The target is a DUF3791 domain-containing protein from Oscillospiraceae, and the sequence shown may be just one domain of it. The binder is a nanobody of 120 residues, with numbering running sequentially along each chain.

Target sequence: MDAFEYSESDVLYTQLSLFQKFMKRHSLDKMTALQLFEENEVFEILSDCCESVQLDGDGEILNDIDALLRNNGVTIE

Starting nanobody: QVQLQESGGGLVQPGGSLRLSCAASGLTSIFYRVSWYRQAPGKERELVATTGSSGSRPQYADSVKGRFTISRDNAKNTVSLQMNSLKPEDTAVYYCNLIQFKGGKNEEYWGQGTQVTVSS

Here is the predicted structure of the unmutated complex.
Amino acid sequence: MDAFEYSESDVLYTQLSLFQKFMKRHSLDKMTALQLFEENEVFEILSDCCESVQLDGDGEILNDIDALLRNNGVTIE
Amino acid sequence: QVQLQESGGGLVQPGGSLRLSCAASGLTSIFYRVSWYRQAPGKERELVATTGSSGSRPQYADSVKGRFTISRDNAKNTVSLQMNSLKPEDTAVYYCNLIQFKGGKNEEYWGQGTQVTVSS
Repeated sequence: MDAFEYSESDVLYTQLSLFQKFMKRHSLDKMTALQLFEENEVFEILSDCCESVQLDGDGEILNDIDALLRNNGVTIE
Repeated sequence: QVQLQESGGGLVQPGGSLRLSCAASGLTSIFYRVSWYRQAPGKERELVATTGSSGSRPQYADSVKGRFTISRDNAKNTVSLQMNSLKPEDTAVYYCNLIQFKGGKNEEYWGQGTQVTVSS
């Protein structure tokens, strides 16, 4: 595997894909979802751990994000 | 299973410093939070410091702000608590707490605790 397999563009794609799916899962507008991800460091975690995210299914990652947010007091469905 | 190994406790004079460490093994999620709690004899366990989910946004109890610093080394899965300007009221057993977010669930783990004693 190339040393650059998880480039900045791969990180960005992963972040955007999961963000969009999160919005759809919870029927949230973009600004609300963006605030939740920023305040809870979700983009930073995804950037730091992009390799692990690529190996797991998006649904599993979204479930883990939901658990993190609920633990931080966020009310989401 | 996640296991937590605490170290660094001891006896120190007022005004002194100690550095606690908590090493985590067996993590299966990139989403986890580490906190330090303490419990003095006859008192309830209280939150002292917590990392943010990535370690970039730590939070502290008011009683330790400016004196204690929590830091996270993700490469070693280690969280440290640097305790400066220690006071007798900081005397307690200090516990490492880790919550792992996996499979849509919270999995909570505790260390066995390390004694910190501040006395002249």

The site is mostly helical. It combines nonpolar target residues, including Ile45, Ile61, Ile65 and Leu68, with acids such as Glu41, Glu44 and Asp64, and the amides of Asn71 and Asn72. At the outset, the nanobody's CDR1 loop lies against Ile45 and its neighbours, CDR2 gathers around Glu41, and CDR3 meets the stretch from Asp64 to Asn71.

All the structures and outcomes here come from computer predictions assessed at the interface, and none is measured. Each variant carries one substitution in the nanobody and is compared with the template, the best design up to that point.

Would you keep or drop the variant that changes arginine 33 to lysine in CDR1? Keep it; predicted binding improves. The arginine hydrogen-bonds to the target's Asn71 and Asn72. Lysine preserves those bonds and also rests against the target's Leu68, while the binder's Ser53 gains a hydrogen bond to Asn72. The slimmer side chain probably fits this spot more easily while still supplying a donor. This variant becomes the template.

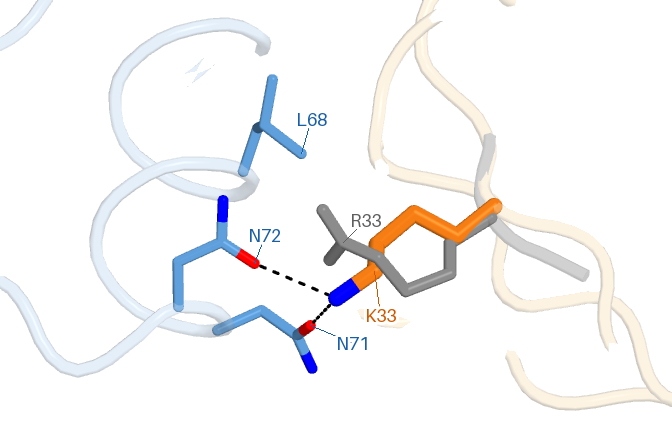
Arginine 33 to lysine, with the old side chain in gray, the new one in orange, and target residues Leu68, Asn71 and Asn72 in blue. Here and below, any dashes link polar atoms that lie close in one sampled model; the text counts only contacts that most of the models share.

Suppose we could order the variant with isoleucine 30 to arginine, also in CDR1: should we expect it to bind better or worse? Far worse, by the prediction. Isoleucine lies against the target's Ile45 and Cys49, whereas with arginine the model finds no reliable arrangement of the complex. Although the target is acidic, this particular patch is nonpolar and probably a poor home for a charge.

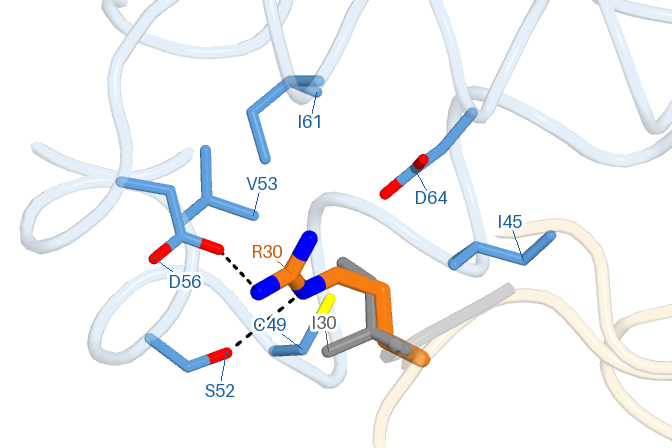
Isoleucine 30 to arginine, with target residues including Ile45, Cys49 and Ile61.

Would glycine 55 to threonine, in CDR2, be preferred over the template? No, the template is predicted to bind better. Glycine only grazes the target's Glu41, and threonine makes no lasting contact. The binder's Ser53 gains contact with target Ile45 but loses its bond to Asn72, and Ser54 no longer rests against Glu41. Glycine may permit a loop shape that a branched residue resists.

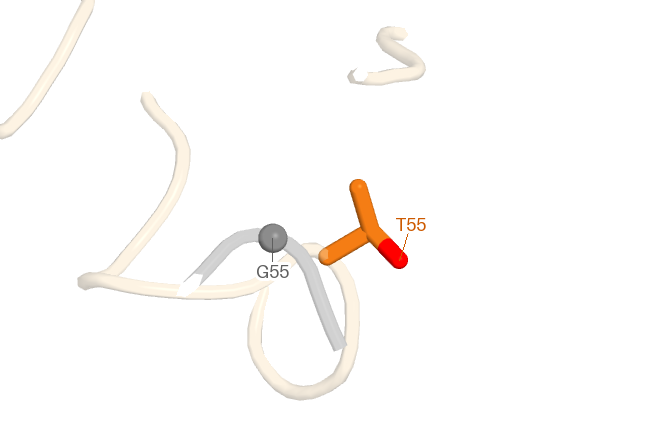
Glycine 55 to threonine, with no target residue near enough to be drawn.

How would you rate phenylalanine 101 to tyrosine, in CDR3: positive, negative or null for affinity? Negative, the prediction says. Both rings lie against the target's Ala67, Leu68 and Asn71, and tyrosine adds a hydrogen bond to Asn71. However, the binder's Lys33 loses its hold on Leu68 and Asn71, and Ser53 loses a bond to the backbone of target Asn40. A new hydrogen bond may be worth little if it displaces an existing one.

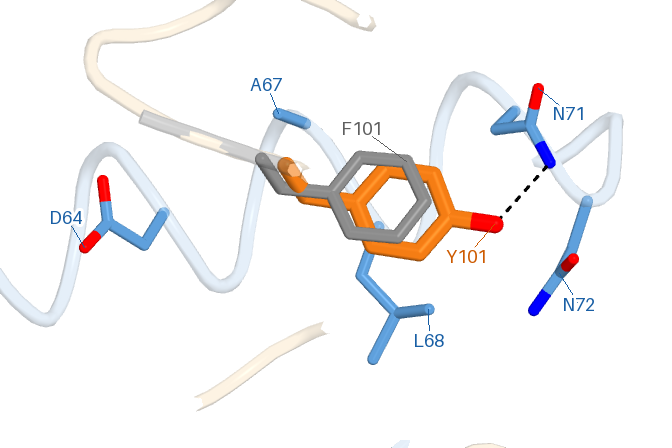
Phenylalanine 101 to tyrosine, with target residues including Ala67, Leu68 and Asn71.

What does phenylalanine 101 to glutamine do to complex formation? The complex is predicted to be disfavoured. Glutamine keeps the ring's contacts with target Ala67 and Leu68 but trades Asn71 for Asp64. The binder's Asn106 now touches Asn71 and bonds to the backbone of Ala67, while Lys33 and Ser53 suffer the same losses as with tyrosine. A flexible amide seems a poor substitute for a flat nonpolar face.

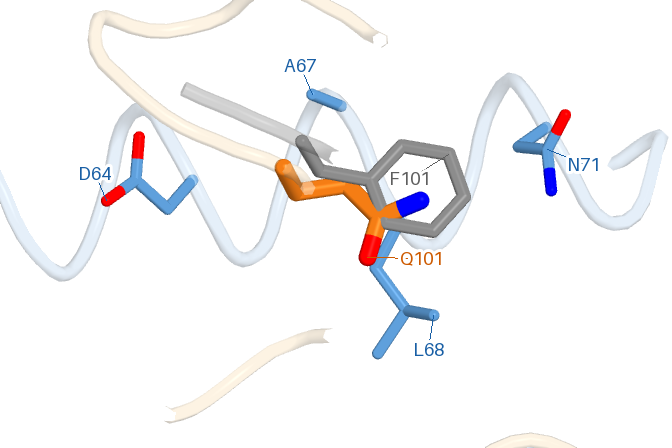
Phenylalanine 101 to glutamine, with target Asp64, Ala67, Leu68 and Asn71.

Is serine 56 to threonine, in CDR2, one to keep or to drop? Drop it; modelled binding suffers. In the template, serine hydrogen-bonds to the target's Glu41 and Glu44. Threonine bonds to Glu41 through both side chain and backbone but gives up Glu44, and a new contact between the binder's Phe31 and target Leu68 does not compensate. The extra methyl may keep the hydroxyl from serving both acids.

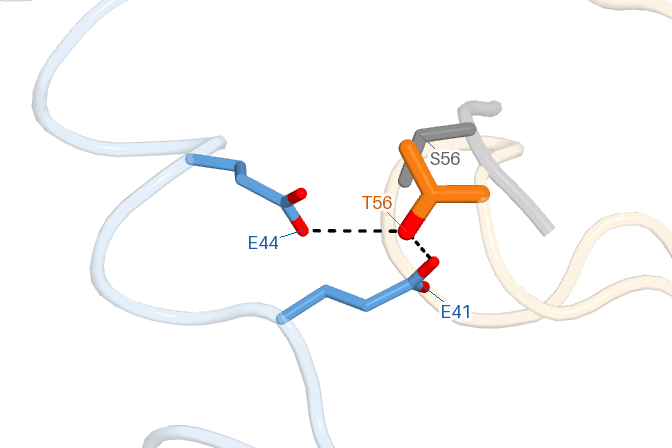
Serine 56 to threonine, with target Glu41 and Glu44.

If we order serine 29 to aspartate, in CDR1, do we expect better or worse binding? Much worse; predicted binding drops sharply. Serine makes only glancing contact with the target's Asp64, and with aspartate the complex cannot be modelled with confidence. Repulsion between the neighbouring carboxylates is the likely cause, so even a peripheral position can be sensitive to charge.

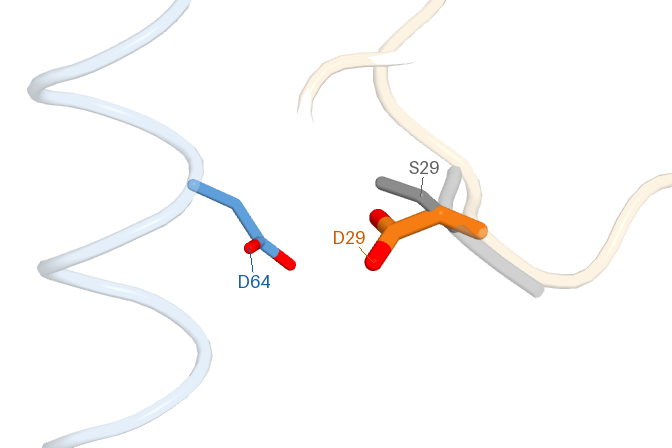
Serine 29 to aspartate, with target Asp64.

Should we prefer serine 54 to arginine, in CDR2, over the template? No, the template has the better computed binding. The serine side chain hydrogen-bonds to the target's Glu41 and Glu44. Arginine keeps a backbone bond to Glu41, touches Ile45 and forms a salt bridge with Asp48, but those side-chain bonds disappear. The binder's Ser53, Ser56 and Arg57 also lose bonds, to target Asn72, Glu44 and Glu38 respectively. The salt bridge apparently cannot repay the disturbed network.

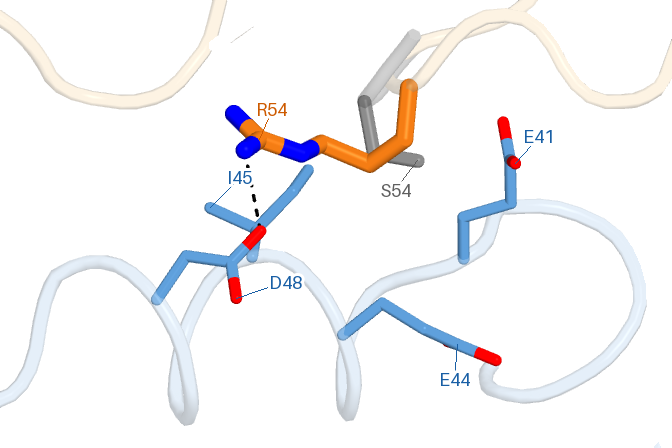
Serine 54 to arginine, with target Glu41, Glu44, Ile45 and Asp48.

Is glycine 104 to arginine, in CDR3, positive, negative or null for affinity? Most likely negative, according to the model. Glycine skims the target's Asn63, Asp64 and Ala67, while arginine ends up near the target's Arg70, which probably repels it. The binder's Lys102 gains a salt bridge with Asp64, but Lys33 lets go of target Leu68 and Asn71, and Ser53 of Asn40. Local charge seems to matter more than the site's overall acidity.

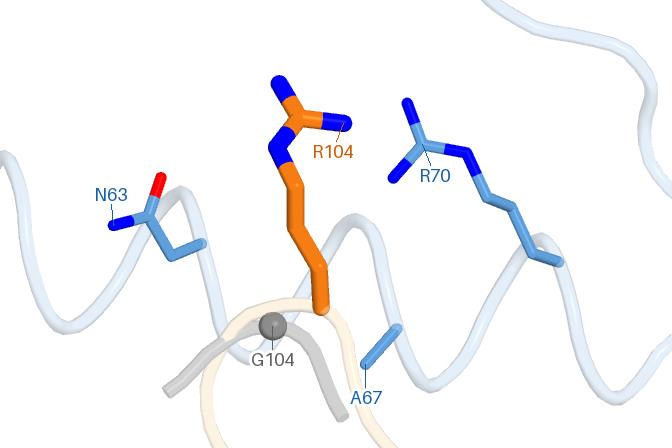
Glycine 104 to arginine, with target Asn63, Ala67 and Arg70.

What do you predict for the complex with phenylalanine 31 to lysine, in CDR1? Its formation is predicted to be strongly disfavoured. The ring nestles among the target's Ile45, Ile61, Asp64 and Ile65, and lysine leaves no dependable model of the bound state. Despite the nearby acid, the surroundings are largely hydrocarbon, where burying a charge is probably costly.

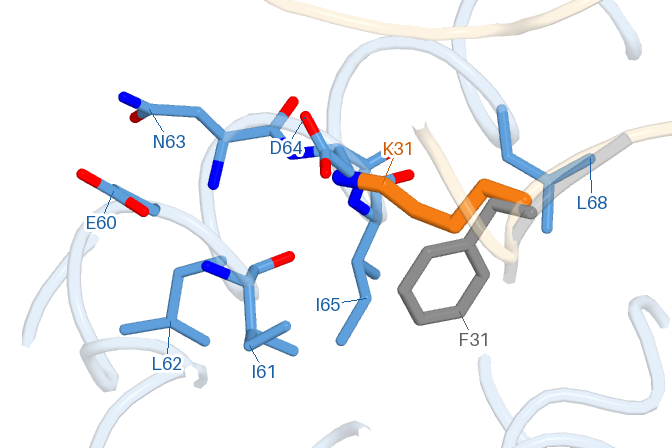
Phenylalanine 31 to lysine, laid onto the earlier design's pose, with target residues including Ile61, Asp64, Ile65 and Leu68.

Would you keep glycine 52 to leucine, in CDR2, or drop it? Keep it; computed binding improves. Glycine hardly reaches the target's Glu41, whereas leucine settles against both Asn40 and Glu41. The binder's Phe31 adds contacts with target Leu46 and Leu68, and Ser54 with Glu44. In exchange, Lys33 leaves Leu68 and Ser53 loses backbone-mediated bonds to Asn40 and Glu41. Leucine plausibly fills an empty space and seats the binder more snugly. This variant is the new template, carrying Lys33 and Leu52.

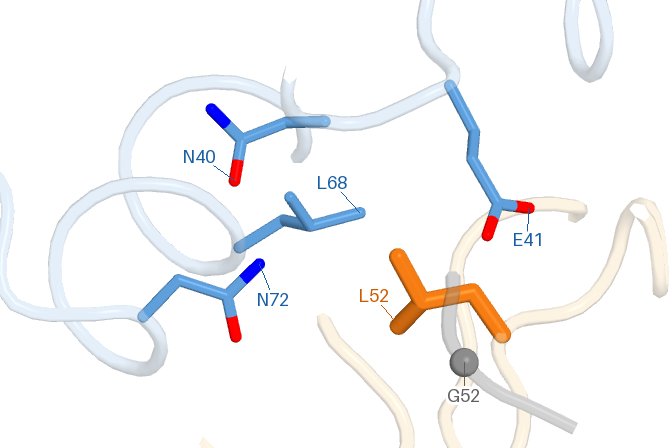
Glycine 52 to leucine, with target Asn40, Glu41, Leu68 and Asn72.

Before ordering phenylalanine 101 to proline, should we expect it to bind better or worse than this template? Worse; predicted binding drops. Proline touches the target's Asp64 and Ala67 but gives up the ring's contacts with Leu68 and Asn71. The binder's Gly103 loses its backbone bond to Asp64, and Lys33 its bond to Asn71. Binder residues Ser29, Arg57 and Ile99 find new contacts, but these seem insufficient to offset a smaller ring and a constrained backbone.

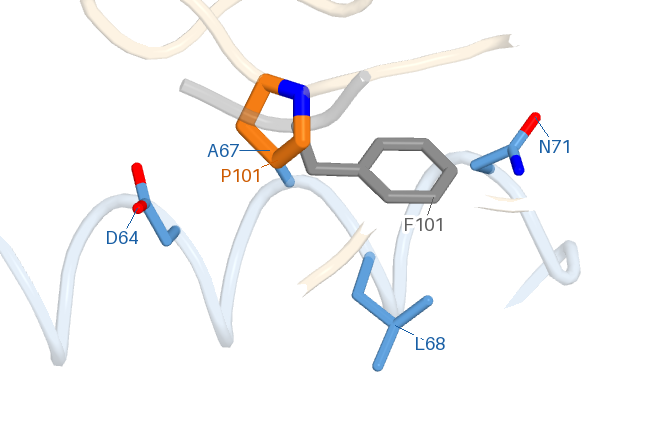
Phenylalanine 101 to proline, with target Asp64, Ala67, Leu68 and Asn71.

Would phenylalanine 101 to glutamate be preferred for engaging the target? No, the template is predicted to bind far better. The ring's contacts with target Ala67, Leu68 and Asn71 give way to a complex whose arrangement is uncertain. Glutamate removes the aromatic surface and probably brings a negative charge near the target's Asp64.

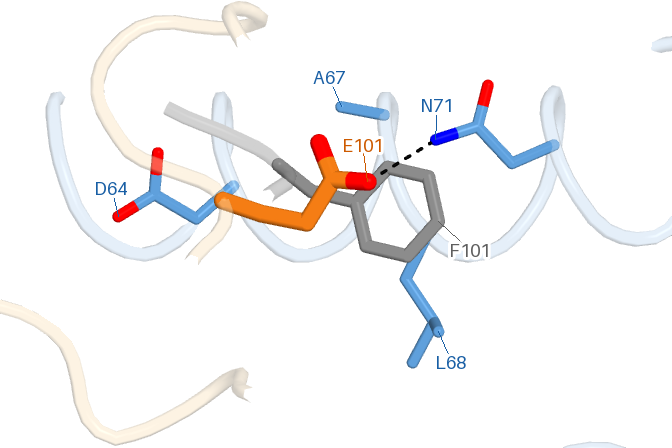
Phenylalanine 101 to glutamate, with target Asp64, Ala67, Leu68 and Asn71.

Where do you place phenylalanine 101 to asparagine: positive, negative or null? Strongly negative for predicted affinity. Here too, the model cannot place the binder with confidence. Asparagine is neutral, so charge is not the only way to upset this position. It is probably too short and polar to cover the target's Ala67, Leu68 and Asn71 as the ring does.

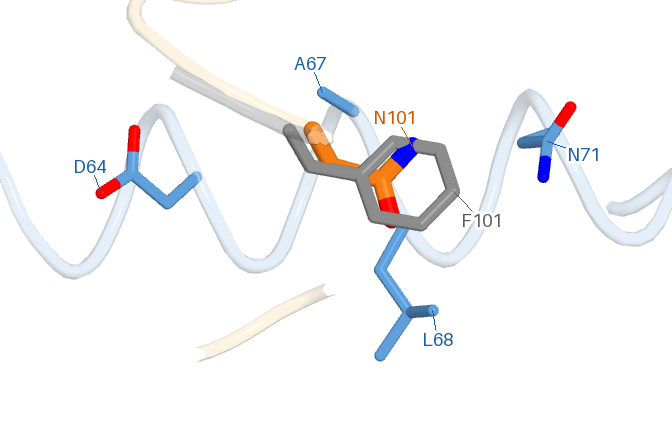
Phenylalanine 101 to asparagine, with target Asp64, Ala67, Leu68 and Asn71.

How does complex formation respond to phenylalanine 31 to tyrosine? It is predicted to be heavily disfavoured. In this template the ring meets the target's Ile45, Leu46, Ile61, Asp64, Ile65 and Leu68, yet adding a hydroxyl leaves no trustworthy bound structure. A plausible reading is that the hydroxyl would point into the nonpolar pocket, shedding water without finding a partner.

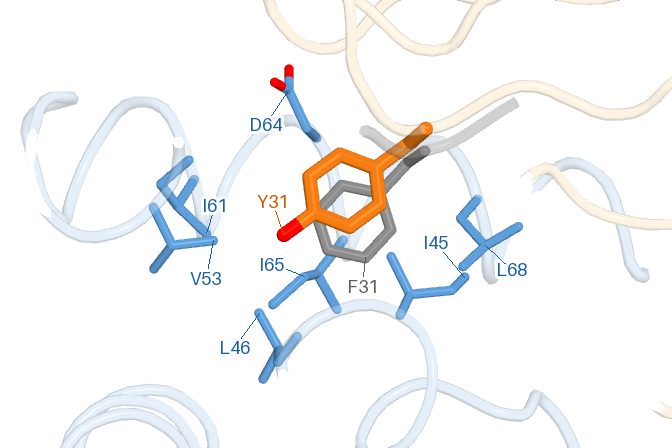
Phenylalanine 31 to tyrosine, with target residues including Ile45, Leu46, Ile61 and Ile65.

Do we keep or drop phenylalanine 101 to leucine? Drop it; predicted binding suffers badly. Leucine retains the target's Leu68 and Asn71 but loses Ala67. The binder's Phe31 also slips off target Ile61 and Arg57 loses its backbone bond to Glu41, although Lys102 gains a salt bridge with Asp64. Being nonpolar is apparently not enough, and the ring's shape may matter, though the contacts do not fully explain so large a drop.

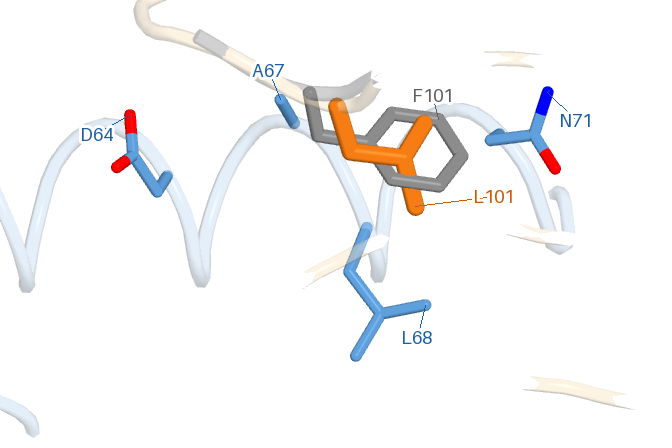
Phenylalanine 101 to leucine, with target Asp64, Ala67, Leu68 and Asn71.

Would an order for lysine 102 to asparagine, in CDR3, bring us a better or a worse binder? Neither; predicted binding is about the same. Lysine only brushes the target's Asp56 and Asp64, and asparagine just brushes Asp64. The charge seems to contribute little without a firm partner, and the template keeps its lysine.

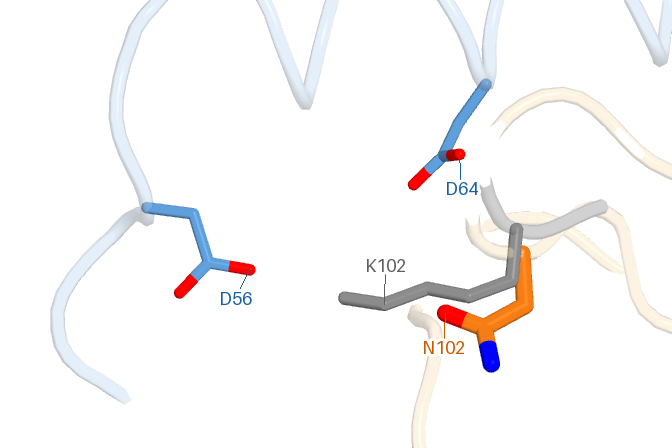
Lysine 102 to asparagine, with target Asp56 and Asp64.

Should phenylalanine 31 to tryptophan be preferred over the template? Yes, it is predicted to bind better. Tryptophan keeps the contacts with target Ile45, Leu46, Ile61, Asp64, Ile65 and Leu68, and extends to Val42. The binder's Ser53 gains contact with Ile45, while Ser54 and Gly55 gain backbone bonds to target Glu41. The pocket seems to welcome a larger, mostly nonpolar ring, which suggests that tyrosine's difficulty lies in its hydroxyl more than its bulk. Trp31 joins Lys33 and Leu52 in the template.

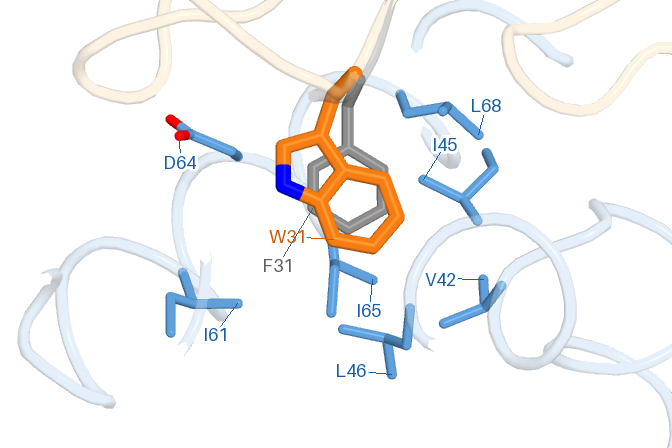
Phenylalanine 31 to tryptophan, with target residues including Val42, Ile45, Leu46, Ile61 and Leu68.

Do you rate serine 53 to leucine, in CDR2, as positive, negative or null? Strongly negative, in the prediction. Serine sits against the target's Ile45, but leucine loses that contact and only grazes Cys49. The binder's Ser54 also leaves Ile45, and both Ser54 and Gly55 lose their backbone bonds to target Glu41, although Ser56 gains a bond to it. The larger side chain probably lacks room and shifts the loop.

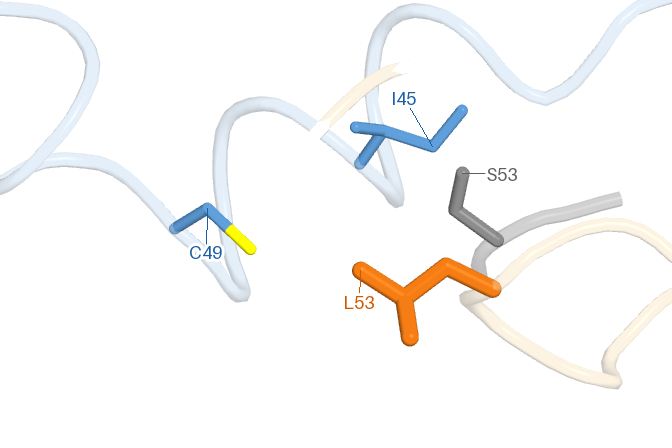
Serine 53 to leucine, with target Ile45 and Cys49.

The best design overall combines arginine 33 to lysine, glycine 52 to leucine and phenylalanine 31 to tryptophan. It is predicted to bind far better than the starting nanobody, and its interface is modelled with confidence.

Final nanobody: QVQLQESGGGLVQPGGSLRLSCAASGLTSIWYKVSWYRQAPGKERELVATTLSSGSRPQYADSVKGRFTISRDNAKNTVSLQMNSLKPEDTAVYYCNLIQFKGGKNEEYWGQGTQVTVSS

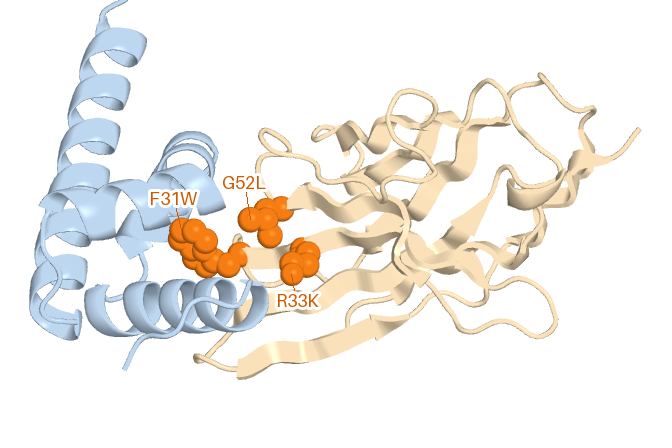
The whole final complex, with the target in pale blue, the binder in pale orange, and the side chains that differ from the start as orange spheres.

So what does this target want from a binder? The predictions favour a large, mostly nonpolar ring at binder position 31, with tryptophan the best of those tried, set among the target's Val42, Ile45, Leu46, Ile61, Ile65 and Leu68. Beside it, they favour the binder's Ile30 against target Ile45 and Cys49. At binder position 101, phenylalanine outperforms every replacement tried, covering target Ala67, Leu68 and Asn71, and at position 33 lysine supplies a slender donor for target Asn71 and Asn72.

In CDR2, the predictions favour leucine at 52 against target Asn40, Glu41 and Leu68, followed by small residues at 53 through 56. These appear to let the loop hydrogen-bond closely to Glu41, with the binder's Arg57 alongside. In CDR3, Gly103 and Gly104 offer backbone bonds to target Asp64, while position 102 tolerates asparagine as well as lysine.

The predictions argue against charge at binder positions 30, 31 and 101, a tyrosine hydroxyl on either aromatic anchor, and added bulk from 53 to 56. They also disfavour like charges side by side, as with an acid at binder position 29 near target Asp64 or arginine at 104 near target Arg70. Above all, they favour filling available space while preserving the surrounding fit, since a new hydrogen bond or salt bridge alone does not ensure better predicted binding.